# Reading side-chain swaps in an antibody against an aspartyl protease

Target, an aspartyl protease: MGHKIVKAKIAGKGEREVDLLIDTGSTYTWIDKAILQAIGVERKAKHKFKTIEGKIVERDIGEAKIKVENKETSTITVFAEPEDAKVLGVYALEGLMLEFDPASGKLKPSEIALAV

Starting antibody Fv, with heavy (HC) and light (LC) chains each numbered sequentially: VH: QVQLLESGGKLVKPGGSLRLSCAASGFDFSFHGMIWIRQAPGKGLEWISYIGPPIGLKIYADSLMGRFTISRDNAKNSLYLQMNSLRTEDTAVYYCARARLKPFPGFISEESGRHWGQGTLVTVSS VL: DIVMTQSPLSLPVTPGEPASISCRSSQSLLDFFGRNQLEWYLQKPGQSPQLLIYLASFRASGVPDRFSGSGSGTDFTLKISRVEAEDAGVYYCMQDYRRPLTFGGGTKVEIK

Structure prediction before any mutation:
């Protein structure tokens, strides 16, 4: 079973289409910082991460609108460096009311996410 | 640096209600999912509820079936648990916890681990 | 829900001796990127749980190297190479692969 990539539209003041790897092991959605900057997404906070080698690095985070398969939500985005993976994370899937079905390798509507 | 402080636990009678609070500091509260976990005296740990950021999905353990409501106030950096129709089996220490941030490959978690509060004791007894 | 089964339930240990705790999950905890979404916690008397091991085998900051985790998929082991008095408490495994988060039933380690 290979990696599942989906097309998404990321929106701030402008909008761009991106390909994102579905990663249910990633909390936040990671988007190339150049794209987020180009569409006017604001850097609202910083988070520290530890690399596998043990080094502490920082990444900026913000909020952006994301659209996948005719669903949309605001979600938390990380301003990813060029070397970082670009992934659709769990918070985005929750906001889109989607879940990843590992058996089929596809996104499906989440029955649990009907509240609110 | 990260701090979570639960409050509101006390003795209540069966059928009663109680609201727990969790005050958060030392991190950007509105960017994190939050969790309630409980531990009955002498028993193991049980996940109860989750609320996603910033005003996100709420999920509850099936065993609670609508008796509890999780909420958050991001302006006050506070997490809440409203507990209704309390039963003796709800007697437990209730912990709030920050959901773990899971980065993509190449990183380990931002935090050295999941952060837990010290807990607040709820006793449901006649 | 993913069921987590620990054994043994109680483990009396002489100081200086090794200890081993088993955890089995009802489903594989290996995620798409090859990470085992399993954690080990120690709860000392009167305290909240403390993280010992994450991703099955990585020690949390400040955890002594006598603690080690191993295993993959559905079978996981926590080992303490030389048990010390301060290691007494209840050990829990926990899966963080799928919600809801679920815990093993605990293993009470007692120092004889």
């Amino acid at each position: 079973m290979g990696h599942k990539i989906v097309k998404a539209k990321i929106a701030g003041k402008g909008e761009r289409e991106v390909d994102l790897l579905i990663d249910t092991g990633s909390t936040y959605t990671w988007i190339d910082k150049a794209i987020l900057q180009a569409i006017g997404v604001e850097r609202k906070a910083k988070h520290k991460f530890k690399t596998i080698e043990g080094k502490i690095v920082e990444r900026d985070i913000g909020e952006a609108k994301i659209k996948v398969e005719n669903k949309e939500t605001s979600t938390i985005t990380v301003f990813a460096e060029p070397e970082d993976a670009k992934v659709l994370g769990v918070y985005a899937l929750e906001g889109l009311m989607l879940e990843f079905d590992p058996a089929s390798g596809k996104l499906k509507p989440s029955e649990i996410a009907l509240a609110v | 640096q990260v701090q979570l402080l639960e409050s509101g636990g006390k003795l209540v009678k069966p059928g009663g209600s109680l609201r727990l609070s969790c005050a958060a500091s030392g991190f950007d509260f509105s960017f994190h999912g939050m969790i309630w976990i409980r531990q009955a005296p002498g028993k193991g740990l049980e996940w109860i509820s989750y609320i996603g950021p910033p005003i996100g999905l709420k999920i509850y353990a099936d065993s609670l079936m609508g008796r509890f409501t999780i909420s958050r106030d991001n302006a006050k950096n506070s997490l809440y648990l409203q507990m209704n129709s309390l039963r003796t089996e709800d007697t437990a220490v209730y912990y709030c916890a920050r959901a773990r941030l899971k980065p993509f490959p190449g990183f380990i978690s931002e935090e050295s681990g999941r952060h837990w509060g010290q807990g607040t004791l709820v006793t449901v007894s006649s | 829900d993913i069921v987590m089964t620990q054994s043994p339930l109680s483990l009396p240990v002489t100081p200086g001796e090794p200890a081993s705790i088993s955890c089995r999950s009802s489903q594989s905890l290996l995620d798409f990127f090859g990470r085992n979404q399993l954690e080990w916690y120690l709860q000392k008397p009167g305290q909240s749980p403390q993280l010992l091991i994450y991703l099955a085998s990585f020690r949390a900051s400040g955890v002594p190297d006598r603690f080690s985790g191993s295993g993959s998929g559905t079978d996981f082991t926590l080992k303490i190479s030389r048990v010390e008095a301060e290691d007494a408490g209840v050990y829990y495994c926990m899966q963080d692969y799928r919600r809801p988060l679920t815990f093993g039933g605990g293993t009470k380690v007692e120092i004889k």

Every structure and binding outcome here comes from computation, not experiment.

## Design 1: HC E111D

Which way, if any, does HC E111D move binding?

Prediction: Neither way, so the starting antibody remains the incumbent, our best so far. This CDR-H3 position has no steady target contact with either acid, which may explain the indifference. Nearby, HC E110 loses its hydrogen bond and packing with target H47, while HC L101 picks up contact there.

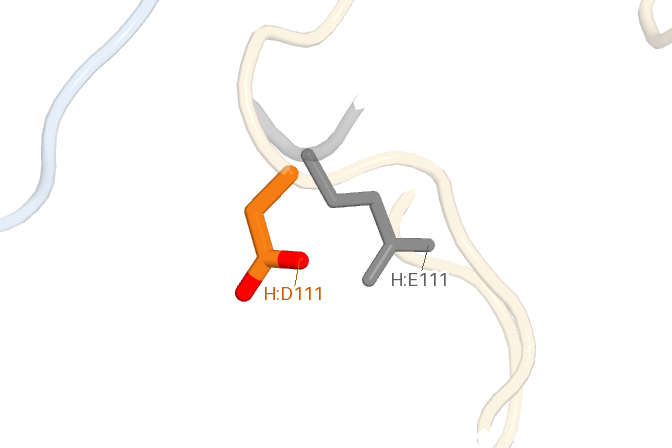
HC E111D, with the old side chain gray and the new one orange; target residues, blue in close-ups, are too distant to appear. These views use one predicted model apiece and draw its polar contacts as dashes; some don't hold up in repeat predictions, and the text doesn't count them.

## Design 2: HC G33A and I55P

Is binding lost with HC G33A and I55P?

Prediction: No, it is gained, and both swaps carry forward. In CDR-H1, alanine keeps glycine's backbone hydrogen bond to target Y91 and adds packing against it. In CDR-H2, proline meets target G95, where isoleucine had no steady partner. Both plausibly improve the fit against this target helix, though their contributions cannot be separated.

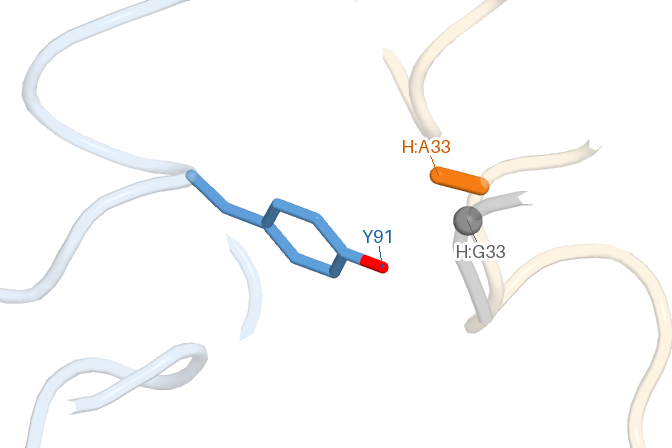
HC G33A beside target Y91.

## Design 3: HC A33W and K58N

How does HC A33W with K58N fare against the incumbent?

Prediction: Far worse, with no reliable binding pose. HC K58 in CDR-H2 only grazed target V116, whereas HC A33 sat against target Y91. Tryptophan may be too bulky for that space, but without a trustworthy structure neither swap can be singled out.

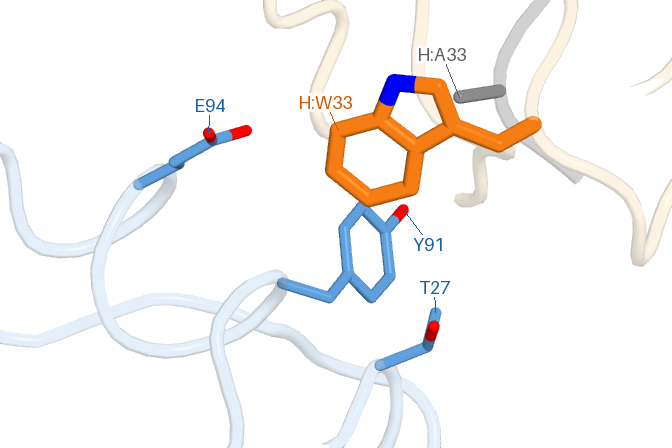
HC A33W with target T27, Y91 and E94.

## Design 4: HC A33P and P53D

Would you expect HC A33P and P53D to loosen the hold?

Prediction: Yes, greatly, and the modelled pose becomes uncertain. Proline lacks a backbone NH, which could compromise the hydrogen bond from HC 33 to target Y91. Aspartate introduces charge where HC P53 in CDR-H2 rested on target I76 and Y91. Either could be responsible.

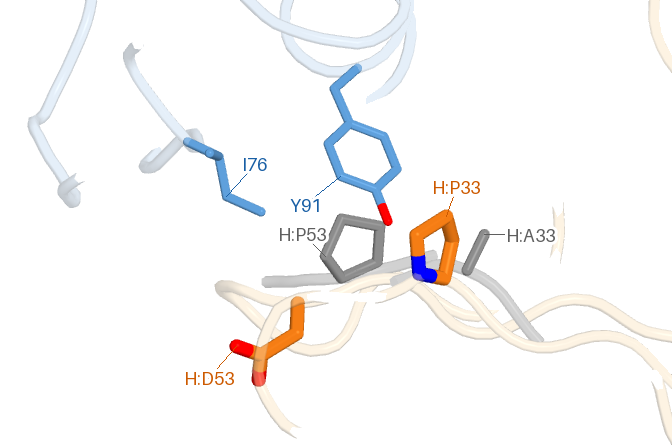
HC P53D and A33P with target I76 and Y91.

## Design 5: HC F31I and I108G

With only HC F31I and I108G changed, would binding stay the same?

Prediction: Yes, roughly, and the incumbent stays. In CDR-H1, isoleucine gives up the ring's contacts with target K44, A45 and I61, keeps I76, and packs against Y28 and H47. The backbone hydrogen bond to Y28 survives. In CDR-H3, HC 108 bonds to target K50 backbone to backbone, which glycine also manages.

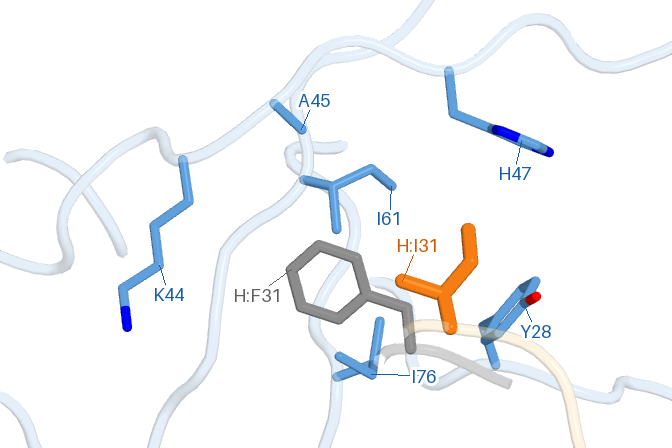
HC F31I among target Y28, A45, H47, I61 and I76.

## Design 6: HC Y50K and I108D

What happens to affinity with HC Y50K and I108D?

Prediction: It holds about steady, so neither swap is kept. In CDR-H2, tyrosine's hydrogen bond and packing with target E94 become a lysine salt bridge, apparently an even trade. Aspartate at HC 108 retains the backbone bond to target K50, again suggesting that the side chain there matters little.

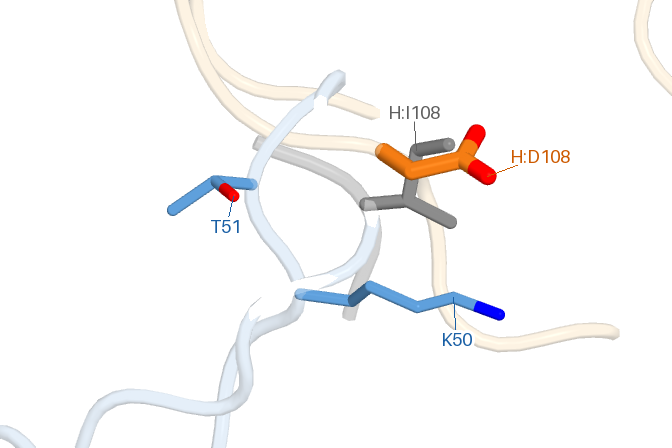
HC I108D beside target K50 and T51.

## Design 7: HC D28N and Y50H

In which direction do HC D28N and Y50H shift binding?

Prediction: There is no clear shift, and the incumbent stands. HC 28 in CDR-H1 skims target A45 before and after, with asparagine also brushing K46. The shorter histidine at HC 50 scarcely reaches target E94, so tyrosine's hydrogen bond appears dispensable here.

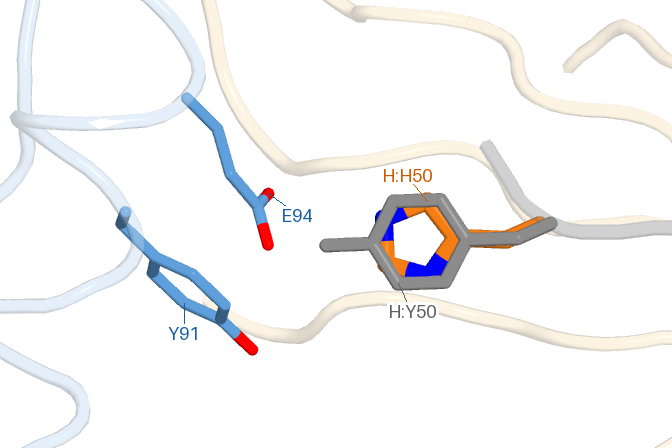
HC Y50H with target Y91 and E94.

## Design 8: HC P55Y and L57E

Do HC P55Y and L57E cost any binding?

Prediction: Yes, binding declines, and both are dropped. Tyrosine loses proline's contact with target G95. Leucine lay against target E94 and V116; glutamate lies against E94 and A113, bringing like charges together. Repulsion and lost packing are both plausible costs of these CDR-H2 swaps.

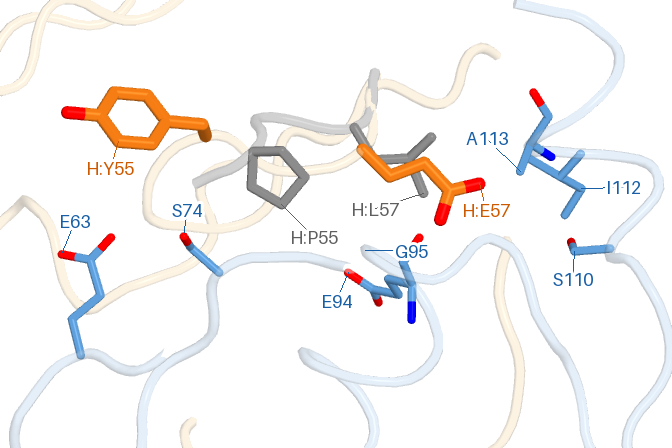
HC L57E and P55Y near target E94, G95 and A113.

## Design 9: HC F31Q, HC E110D and LC R99F

How does the trio of HC F31Q, HC E110D and LC R99F compare with the incumbent?

Prediction: It fares far worse and finds no dependable pose. Glutamine replaces a ring nestled against target I61 and I76, and aspartate shortens a side chain touching target I56. In CDR-L3, phenylalanine cannot replace arginine's salt bridge to target E94. The blame cannot be apportioned.

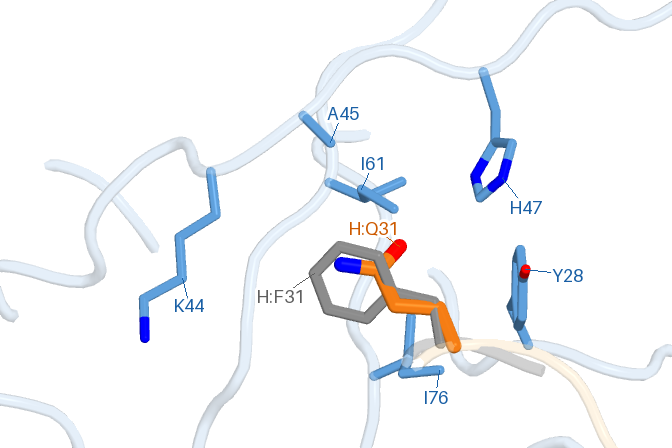
HC F31Q with target Y28, A45, I61 and I76.

## Design 10: HC F107Y and E110D

Should HC F107Y and E110D weaken the grip?

Prediction: No, it is essentially unchanged, and the incumbent remains. In CDR-H3, tyrosine keeps the ring's packing on target F49, T51 and V57, loses K50, and hydrogen-bonds to R59 and D84. Aspartate leaves target I56 and only brushes H47 through F49. New hydrogen bonds may merely repay the cost of displacing water.

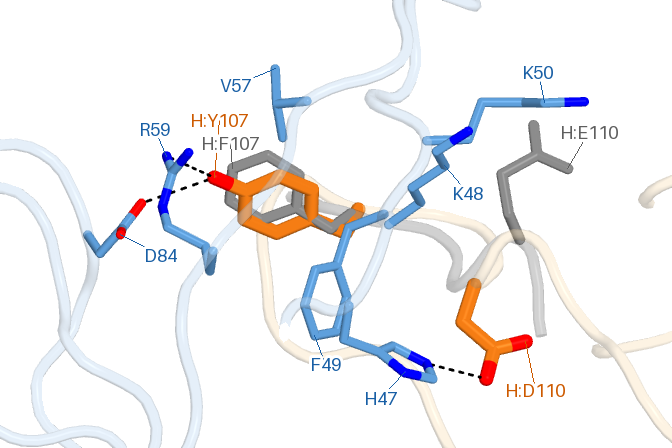
HC F107Y and E110D with target F49, V57, R59 and D84.

## Design 11: HC E111D and LC F32Y

If only HC E111D and LC F32Y differ, does binding stay level?

Prediction: No, it increases, and both join the incumbent. In CDR-L1, tyrosine keeps contact with target M1 and H3, adds G2 and F100, and hydrogen-bonds to the G2 backbone. HC 111 just grazes target K48 either way. Since E111D alone was neutral earlier, tyrosine is the likelier contributor, though it is never tried alone.

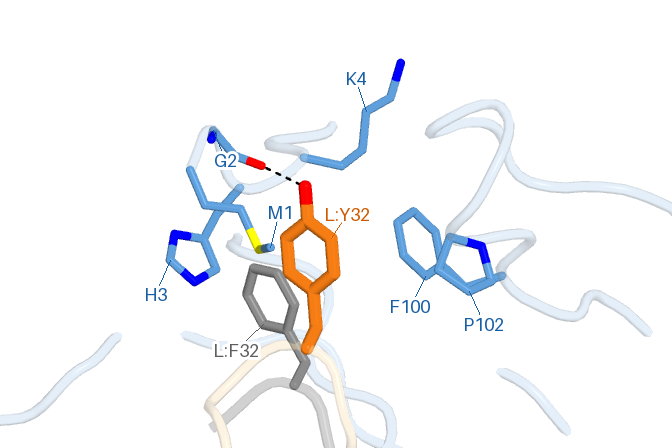
LC F32Y beside target M1, G2, H3 and F100.

## Design 12: HC P103G

How does affinity respond to HC P103G?

Prediction: It rises, and glycine is kept. This CDR-H3 position only skims target G25 and S26, now also T27, so direct contact explains little. However, HC E110 gains a backbone-to-backbone hydrogen bond with target K48. Removing proline's constraint may let the loop settle more comfortably.

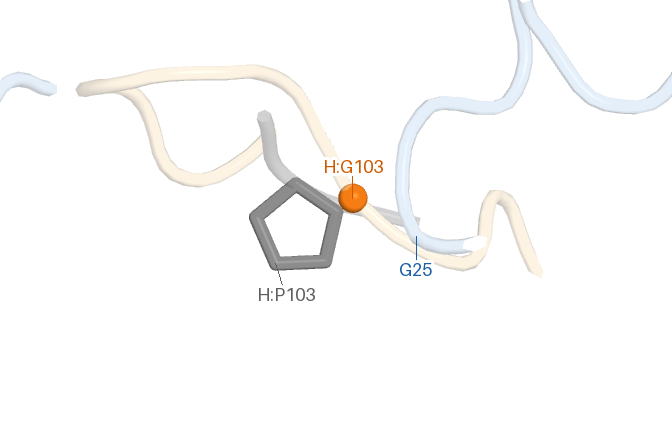
HC P103G beside target G25.

## Design 13: HC L57R, HC F104N and LC R99K

Do HC L57R, HC F104N and LC R99K move binding up, down or nowhere?

Prediction: Up, and all three carry forward. Where leucine touched target E94, arginine hydrogen-bonds to the G95 backbone and packs on G95 and M97. In CDR-H3, asparagine keeps target W30, adds V87 and bonds to the A85 backbone. Lysine preserves the E94 salt bridge.

Elsewhere, HC K102 gains a backbone bond with target T27, HC E110 loses its bond with target K48, and HC P54 leaves target E63. The new bonds may outweigh those losses, but no single swap earns the credit.

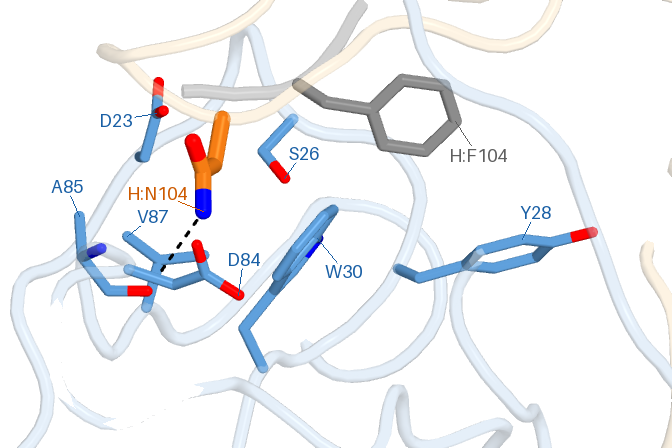
HC F104N with target W30, A85 and V87.

## Design 14: HC Y50R and LC D31G

Is any binding sacrificed with HC Y50R and LC D31G?

Prediction: Yes, it declines, so neither is kept. Arginine trades tyrosine's hydrogen bond and packing for a salt bridge to target E94, and glycine removes a CDR-L1 acid near target D23. Both sound helpful, yet LC R35 loses its D23 salt bridge and G25 contact, and HC N104 leaves target V87. Perhaps LC D31 positions LC R35, although the larger arginine at HC 50 could also be responsible.

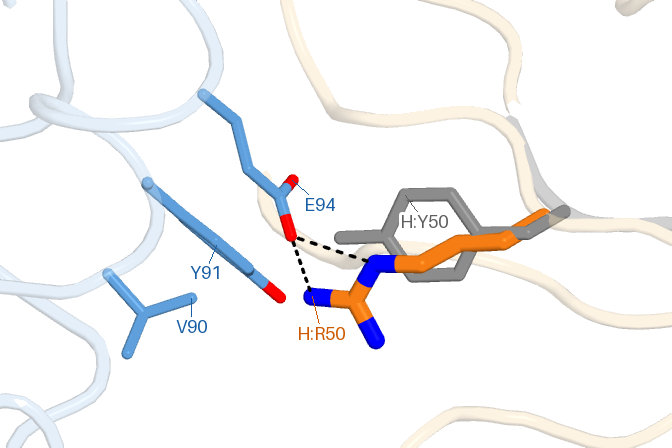
HC Y50R with target V90, Y91 and E94.

## Design 15: HC K102F, G103K and F107Q

How do HC K102F, G103K and F107Q together measure up to the incumbent?

Prediction: Far worse. Phenylalanine at HC 102 loses the hydrogen bonds to target T27 and the packing on G25 and S26, while lysine at HC 103 finds no steady partner. Glutamine at HC 107 keeps target W30 and bonds to S26, but abandons F49, K50, T51, V57 and D84. HC N104 also loses target W30 and A85, suggesting that CDR-H3 as a whole is displaced.

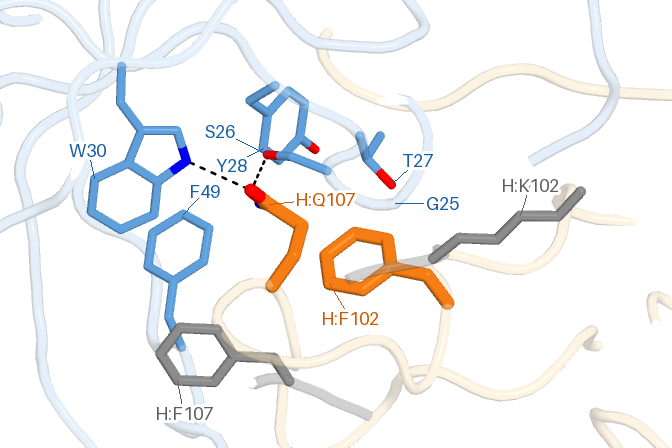
HC F107Q and K102F near target S26, T27, W30 and F49, with the old binder laid onto the new pose.

## Design 16: HC G106N

Would HC G106N slacken the hold?

Prediction: No, it is about the same, and glycine stays. Its backbone bond from CDR-H3 to target I52 gives way to an asparagine bond with the target A85 backbone. HC G103 gains a bond to target S26, while HC N104 leaves target V87. These exchanges seem to cancel.

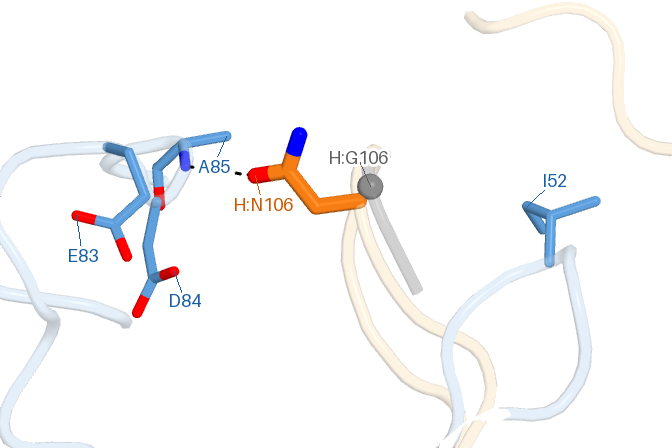
HC G106N with target I52 and A85.

## Design 17: HC F107R

Would binding be unchanged with HC F107R alone?

Prediction: No, it decreases, and phenylalanine stays. Arginine keeps target W30 and F49 and forms a salt bridge with D84, but loses K50, T51 and V57 and approaches the positive R59. With tyrosine tolerated here, the site seems to prefer an aromatic ring.

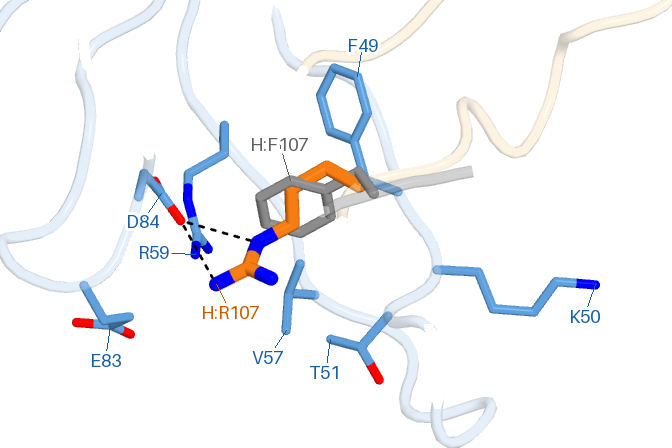
HC F107R with target F49, V57, R59 and D84.

## What this target wants

The best design overall is design 13, predicted to bind far better than the start, with a confidently modelled interface. It carries HC G33A, I55P, L57R, P103G, F104N and E111D, plus LC F32Y and R99K.

Final sequence: VH: QVQLLESGGKLVKPGGSLRLSCAASGFDFSFHAMIWIRQAPGKGLEWISYIGPPPGRKIYADSLMGRFTISRDNAKNSLYLQMNSLRTEDTAVYYCARARLKGNPGFISEDSGRHWGQGTLVTVSS VL: DIVMTQSPLSLPVTPGEPASISCRSSQSLLDYFGRNQLEWYLQKPGQSPQLLIYLASFRASGVPDRFSGSGSGTDFTLKISRVEAEDAGVYYCMQDYRKPLTFGGGTKVEIK

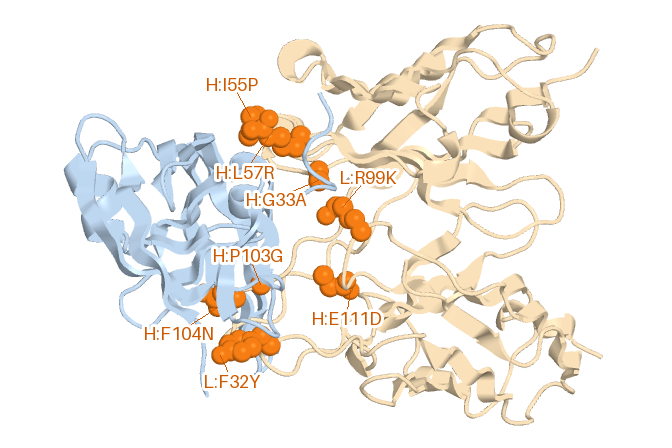
The final complex, with the target pale blue, the binder pale orange and side chains changed from the start as orange spheres.

In CDR-H3, the predictions favor an aromatic ring at HC 107 against target W30, F49 and V57, glycine at HC 103, and backbone bonds from HC 102 and 108 to target T27 and K50. HC N104 suits the target A85 backbone.

Around the target helix bearing Y91, E94 and G95, they favor alanine at HC 33, prolines at HC 53 and 55, and positive residues at HC 57 and LC 99, although this evidence comes from combined swaps. HC 31 suits a hydrophobe against target I76. LC Y32 reaches the target's N-terminus, and LC R35 pairs with target D23. HC 108 and 111 appear tolerant, and HC 50 accepts tyrosine, lysine or histidine.

The predictions argue against losing the HC 107 ring and, less decisively, against tryptophan or proline at HC 33 and acids at HC 53 or 57. A new salt bridge is no guarantee of better predicted binding when it costs packing or disturbs neighboring contacts.